# Designing a minibinder for phage baseplate assembly protein V

The target is phage baseplate assembly protein V from Acetobacteraceae, possibly a single domain of it.

Target sequence: MSGPLGADAHTHRVLGEHDRQIASMARLGVVAAVQGLCARVAIGSLLTDWLYTLTPRAAQGAVWWQPSVGEQVVVLALHGDVSQGVILGSIWQDKYPPPAQGAVWGKRFSDGTLLTYDPQSHALTLEGGQSPLAIHVKNATLKAESLTLNAPSVHCTGSMVVEGDVTAKGVSVAGHVHGGVKSGSEETSAPS

Starting binder sequence: SNLTQEEKEELFWELSQEFIEKLFQYMELKENGDDGSFEELDKLFQELKSLAKEIMKVFKEIMQ

This is the structural model for those sequences.
């Protein structure tokens, strides 16, 4: 009867073979150089040729991603041939920890800019810190039950139509009055 | 395949994310598991092999 030693020896040998096959085809490396959609990866003492990265993209558009030098990546090399390998994606390191705990979906950029969606609270956020935000579109619609603009200035280059009222420093545009005038039948001149 | 170029690229990404996820599951289970984890490690290994083959097939189709 084969005792535990026989089963343990067989199991360790099979798992050892699995480990060697995985290590052969899935290589962890550090990006050493980048150019366009390609990168060279250092895997120990080996420096690969230019390997492709592929990112998801919308139908006729593209999602652009360029790995950074020093980023840790997984290279898939079926049969162990890194010369025909492909970069599958980046993995977290101590230097670049995950942006948030829990089930938050998001992207953190190298300057700390963060775009996230939290499926628990349903919050969508963009935290840019010092980053500029530009929106260049043919038409834009912003619909919300409320909108807060917290900025030292707001500049509008065109006309503005407000169906409600505008209040500035407690003075209503729709309902204000001017003092120091006498009543009469005339109208003031047009504003200038 | 009958997939468009965009559909192939999306599939590549989905398979790659699944491969990376299962790779780290395998590594974590190998480091923190015991000998009783053999069936789960073997299942992950077979899934990783299957994903790797499919990823490379799709990648080659994208690059044609």
């Amino acid at each position: 009867m084969s005792g535990p030693l026989g089963a343990d020896a067989h199991t360790h040998r099979v798992l050892g073979e699995h480990d060697r096959q995985i290590a052969s085809m899935a290589r962890l490396g550090v990006v050493a150089a980048v150019q366009g959609l390609c990168a060279r990866v250092a895997i120990g003492s080996l420096l690969t040729d230019w390997l492709y990265t592929l990112t998801p993209r919308a139908a006729q558009g593209a999602v652009w991603w360029q790995p950074s030098v020093g980023e840790q990546v997984v290279v898939l090399a079926l049969h162990g041939d890194v010369s025909q390998g492909v970069i599958l994606g980046s993995i977290w390191q101590d230097k670049y920890p995950p942006p948030a705990q829990g089930a938050v979906w998001g992207k953190r950029f190298s300057d700390g800019t963060l775009l996230t969606y939290d499926p628990q609270s349903h919050a969508l956020t963009l935290e840019g810190g010092q980053s500029p935000l530009a929106i260049h579109v043919k038409n834009a619609t912003l619909k919300a039950e409320s909108l807060t603009l917290n900025a030292p200035s707001v500049h509008c280059t065109g006309s503005m139509v407000v169906e409600g009222d505008v209040t500035a420093k407690g003075v209503s545009v729709a309902g204000h009055v001017h003092g120091g005038v006498k009543s009469g039948s005339e109208e003031t001149s047009a504003p200038s | 395949s009958n997939l468009t170029q965009e559909e192939k690229e999306e599939l590549f990404w989905e398979l790659s994310q699944e491969f990376i996820e299962k790779l780290f599951q395998y590594m974590e289970l190998k480091e923190n598991g015991d000998d009783g984890s053999f069936e789960e490690l073997d299942k992950l290994f077979q899934e990783l092999k299957s994903l790797a083959k499919e990823i490379m097939k799709v990648f080659k189709e994208i690059m044609q």

Every structure and binding outcome here comes from computation rather than experiment.

## 1. E9V/F12Y/K30E/I55T

Q: What does E9V/F12Y/K30E/I55T do to predicted binding?

A: Decline. The binder loses salt bridges to target R57 and D19, and E30 puts a like charge beside that aspartate. T55 lets go of target L88, while Y12 trades contact with target V86 for a hydrogen bond to the I87 backbone. The charge changes may be responsible, but no substitution is isolated. The starting design remains the reference, the best so far.

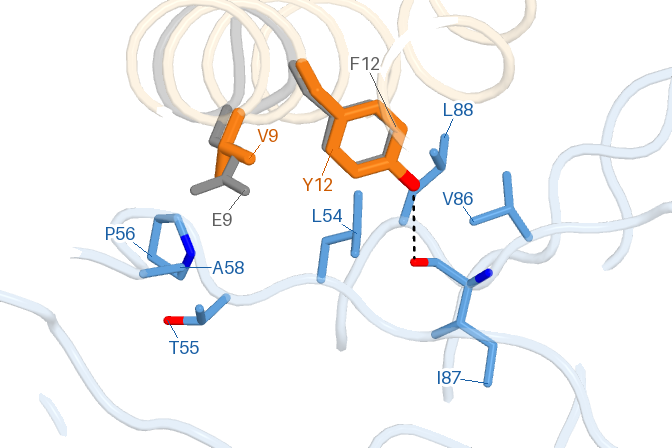
F12Y and E9V, with old side chains gray and new ones orange, near target L54, P56, I87 and L88 in blue. In every panel, a dashed line is a polar contact in that particular model; a bond that most other predictions lack is treated as absent in the text.

## 2. K53E

Q: Should I worry that K53E might wreck binding?

A: No, predicted binding stays about the same. K53 rests against target L78, whereas glutamate only grazes it, suggesting that this contact matters little. The reference keeps K53.

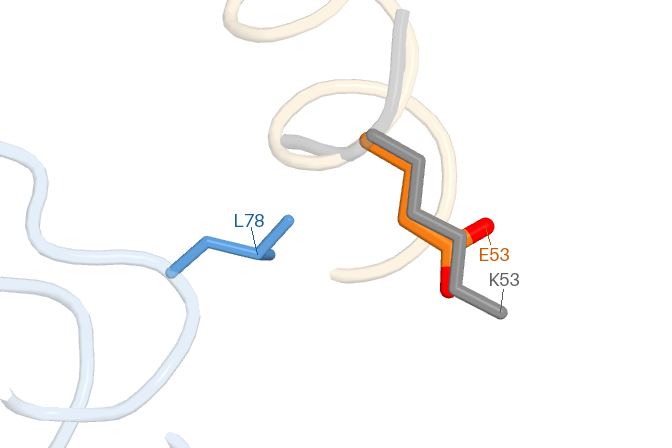
K53E beside target L78.

## 3. W13F/F38V/D42S/E54Q

Q: Is W13F/F38V/D42S/E54Q worth pursuing?

A: Not for predicted binding, which is essentially unchanged. F13 still meets target P56, and position 54 stays off the interface. V38 loses target V14, and S42 gives up the hydrogen bond to target H18, so this patch appears to tolerate smaller side chains. The reference stands.

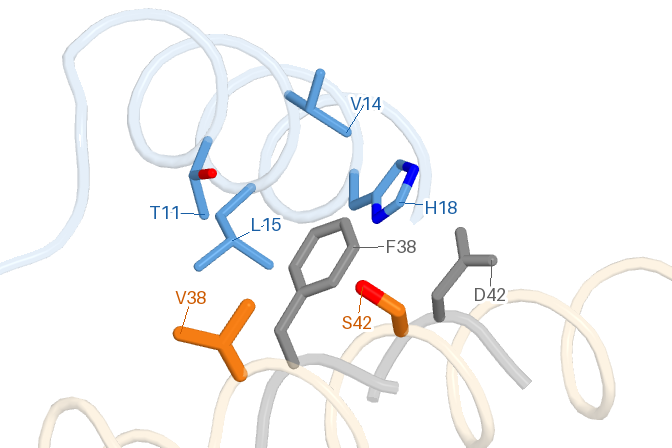
F38V and D42S with target T11, V14, L15 and H18.

## 4. M63L

Q: Does M63L push predicted affinity up or down?

A: Neither direction, it seems. Leucine lies against target Y52 as methionine does, a plausible match between similarly sized nonpolar side chains. The reference keeps M63.

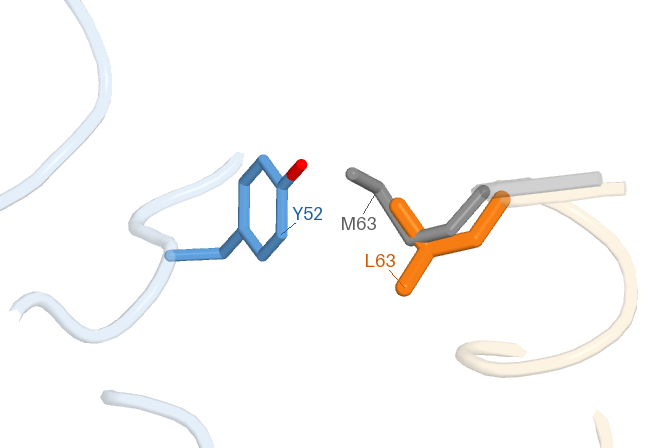
M63L beside target Y52.

## 5. Q5M

Q: What is the predicted effect of Q5M on binding?

A: None. Neither side chain makes lasting contact with the target. Binder E6 gains a hydrogen bond to the backbone of target A59, without evident benefit, and the substitution is not kept.

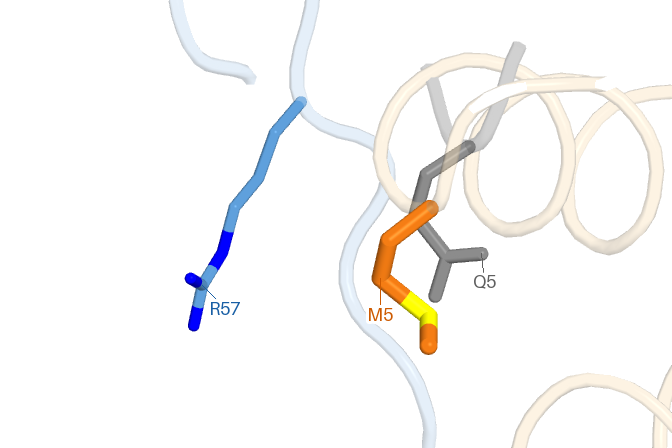
Q5M with target R57.

## 6. F45E

Q: Is there reason to fear that F45E harms binding?

A: Yes, binding is predicted to worsen. F45 lies across target H18, Q21 and I22, while glutamate retains only I22. Binder F38 and L41 also lose contacts, although K49 gains a hydrogen bond to target Q21. A negative charge may be costly against this partly nonpolar helix.

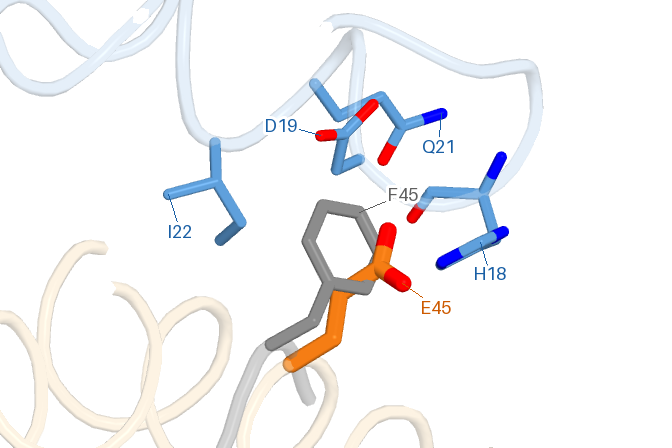
F45E with target H18, D19, Q21 and I22.

## 7. F45N

Q: Is the F45N candidate worth pursuing?

A: Not for binding, which is predicted to hold level. Asparagine keeps only target H18, and binder Y26 moves its hydrogen bond from target D19 to H18. Since the ring can be spared here, the trouble with F45E may be its charge. The reference keeps F45.

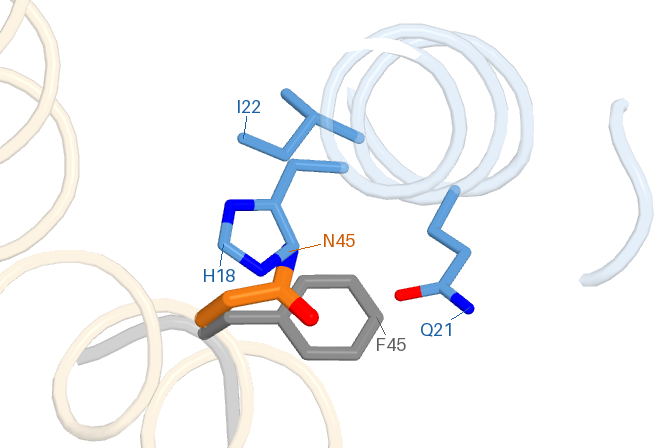
F45N with target H18, Q21 and I22.

## 8. Q5A/L23R/K49M/M63A

Q: Which way does Q5A/L23R/K49M/M63A move predicted affinity?

A: Down. R23 touches target L28 instead of A26, bringing charge to a nonpolar patch, and A63 no longer reaches target Y52. Either could outweigh the closer contact of M49 with target M25. Position 5 remains off the interface.

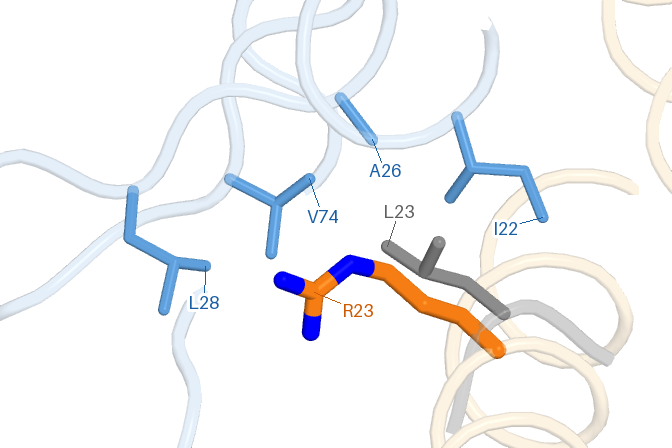
L23R with target I22, A26, L28 and V74.

## 9. F12Y/F45P/F59M/M63I

Q: What verdict describes the predicted binding consequence of F12Y/F45P/F59M/M63I?

A: Decline. Y12 hydrogen-bonds to the backbone of target I87 but leaves V86 and L88. M59 loses target Y52 and L54, though I63 still touches Y52. Thinner nonpolar packing is a plausible cause, and proline at 45 may also strain the binder's second helix.

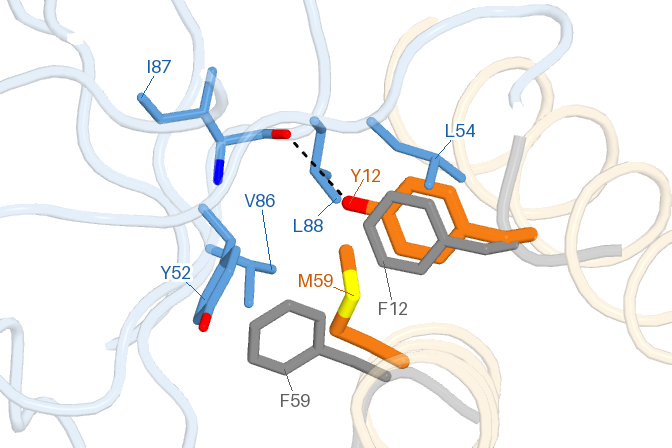
F12Y and F59M with target Y52, L54, V86, I87 and L88.

## 10. F12V

Q: Should I be worried about F12V?

A: Yes, binding is expected to weaken. F12 nestles among target L54, V86 and L88, whereas valine merely brushes L54. Binder E9 gains hydrogen bonds to the target backbone at A58 and A59, but these apparently cannot replace the ring's reach.

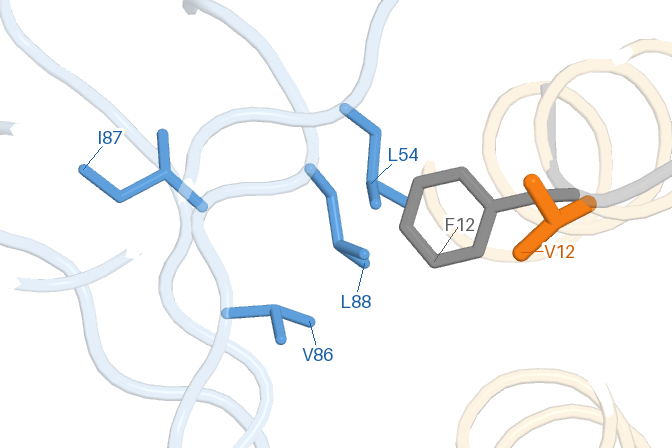
F12V with target L54, V86, I87 and L88.

## 11. E9Q/F19W/F24I/L48M

Q: Is E9Q/F19W/F24I/L48M worth taking further?

A: No, it is predicted to bind far worse. The candidate cannot be placed reliably on the target, so there are no new contacts to explain the result. In the reference, F19 sits among target M25, A26, L76 and L88. Tryptophan may fit poorly there, but the other substitutions could contribute.

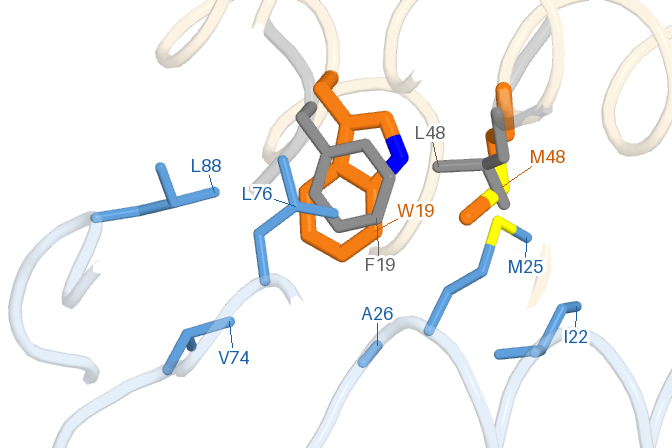
F19W and L48M with target I22, M25, A26, L76 and L88.

## 12. F19I

Q: Does F19I send predicted affinity up or down?

A: Down, and sharply. This substitution alone leaves the binder's placement uncertain. F19 spans target M25, A26, L76 and L88, and a shorter, branched side chain probably cannot fill the space of its flat ring.

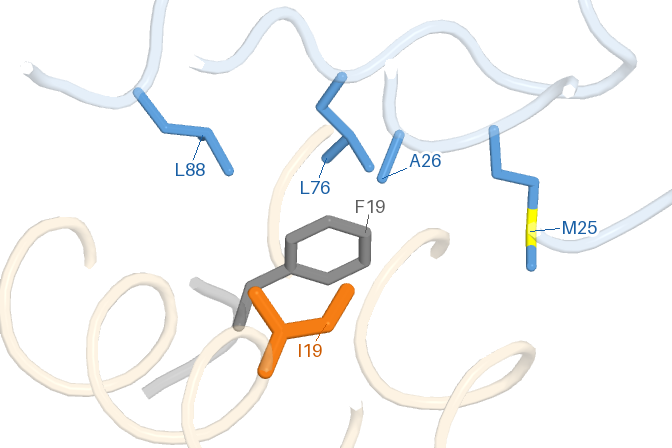
F19I with target M25, A26, L76 and L88.

## 13. K30R

Q: What does K30R mean for predicted binding?

A: Improvement. Arginine preserves lysine's salt bridge to target D19 and also reaches target L15. Its longer side chain seems to add packing without sacrificing the charge pairing. This candidate becomes the reference.

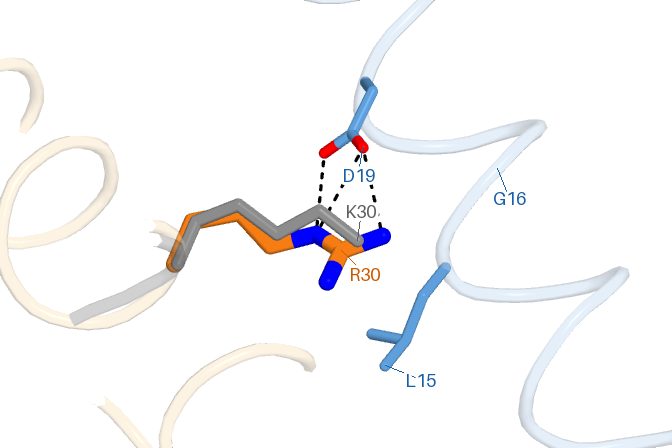
K30R with target L15, G16 and D19.

## 14. L23F/D35Q/L41I/M56I

Q: Might L23F/D35Q/L41I/M56I spoil binding?

A: No, it is predicted to enhance it. Where L23 touches target A26, F23 also reaches I22 and V74. I41 retains target L15, I56 retains target L76 and L78, and Q35 stays off the interface. Elsewhere, binder F24 gains target Y96. Fuller packing by F23 is a plausible explanation, but it is not tested alone. All four substitutions join K30R in the reference.

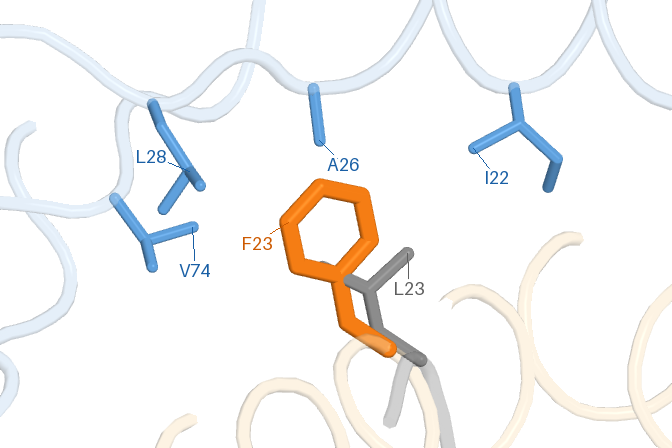
L23F with target I22, A26, L28 and V74.

## 15. I20M/F23M/F38S/K60L

Q: Is I20M/F23M/F38S/K60L worth pursuing for binding?

A: No, its predicted binding is weaker. M20 keeps the same partners, but M23 exchanges target I22 for L28. S38 largely abandons target T11, V14 and L15, and L60 loses lysine's hydrogen bond to target H79. Any of these losses could contribute.

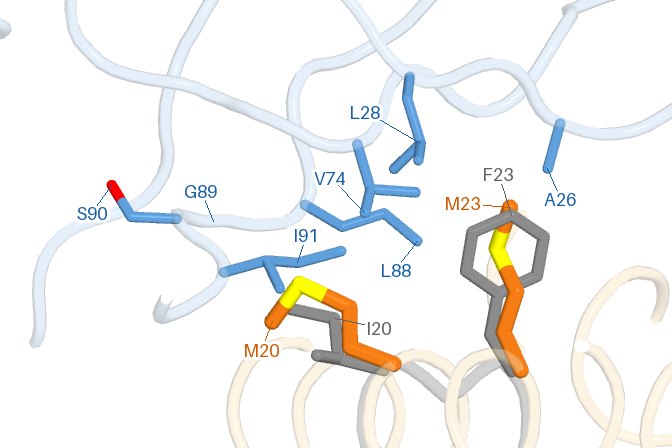
I20M and F23M with target A26, L28, V74, L88 and G89.

## 16. E10R/I20V/R30Y/F59Y

Q: Would you expect E10R/I20V/R30Y/F59Y to push affinity up or down?

A: Down, according to the prediction. Y30 touches target L15 and D19 but cannot form the salt bridge, and binder Y26 loses its hydrogen bonds to D19. Y59 loses target Y52, V20 keeps its partners, and R10 makes no stable contact. The loosened hold on target D19 is a likely contributor, though not an isolated one.

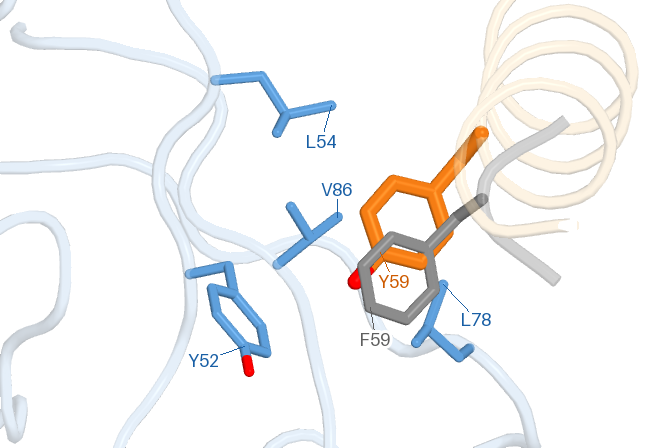
F59Y with target Y52, L54, L78 and V86.

## What the target wants

The best design is candidate 14, carrying L23F/K30R/D35Q/L41I/M56I. It is predicted to bind far better than the start, with a confidently modelled interface.

Final binder sequence: SNLTQEEKEELFWELSQEFIEKFFQYMELRENGDQGSFEEIDKLFQELKSLAKEIIKVFKEIMQ

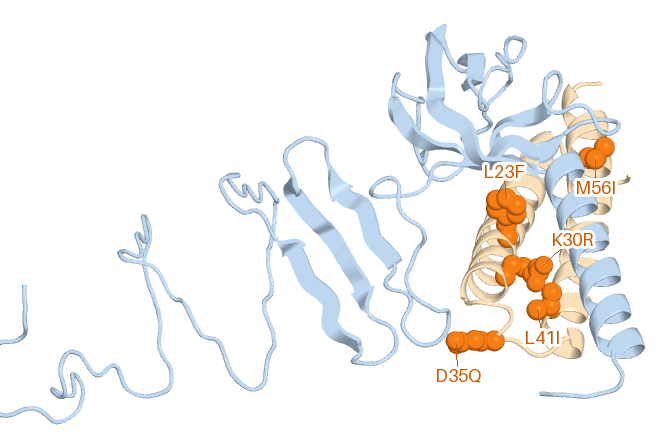
The final complex, with the target pale blue, the binder pale orange and side chains that differ from the start as orange spheres.

The predictions favor a broad nonpolar face against target L54, V74, L76, V86 and L88. Binder F19 and F12 have the clearest support, since shrinking either alone hurts, drastically so at 19. Binder I20, F23, I55, I56 and F59 complete that face, though their evidence comes from contacts and combined substitutions.

Along the target's helix, the predictions favor a positive charge at binder position 30 opposite target D19, with arginine ahead of lysine. Binder positions 5 and 53 appear forgiving, 63 accepts leucine, and 45 accepts neutral asparagine.

They argue against smaller branched side chains at binder positions 12 and 19, and against glutamate at 45. Less certainly, they also discourage tryptophan at 19, charge at 23 and any substitution at 30 that gives up the salt bridge.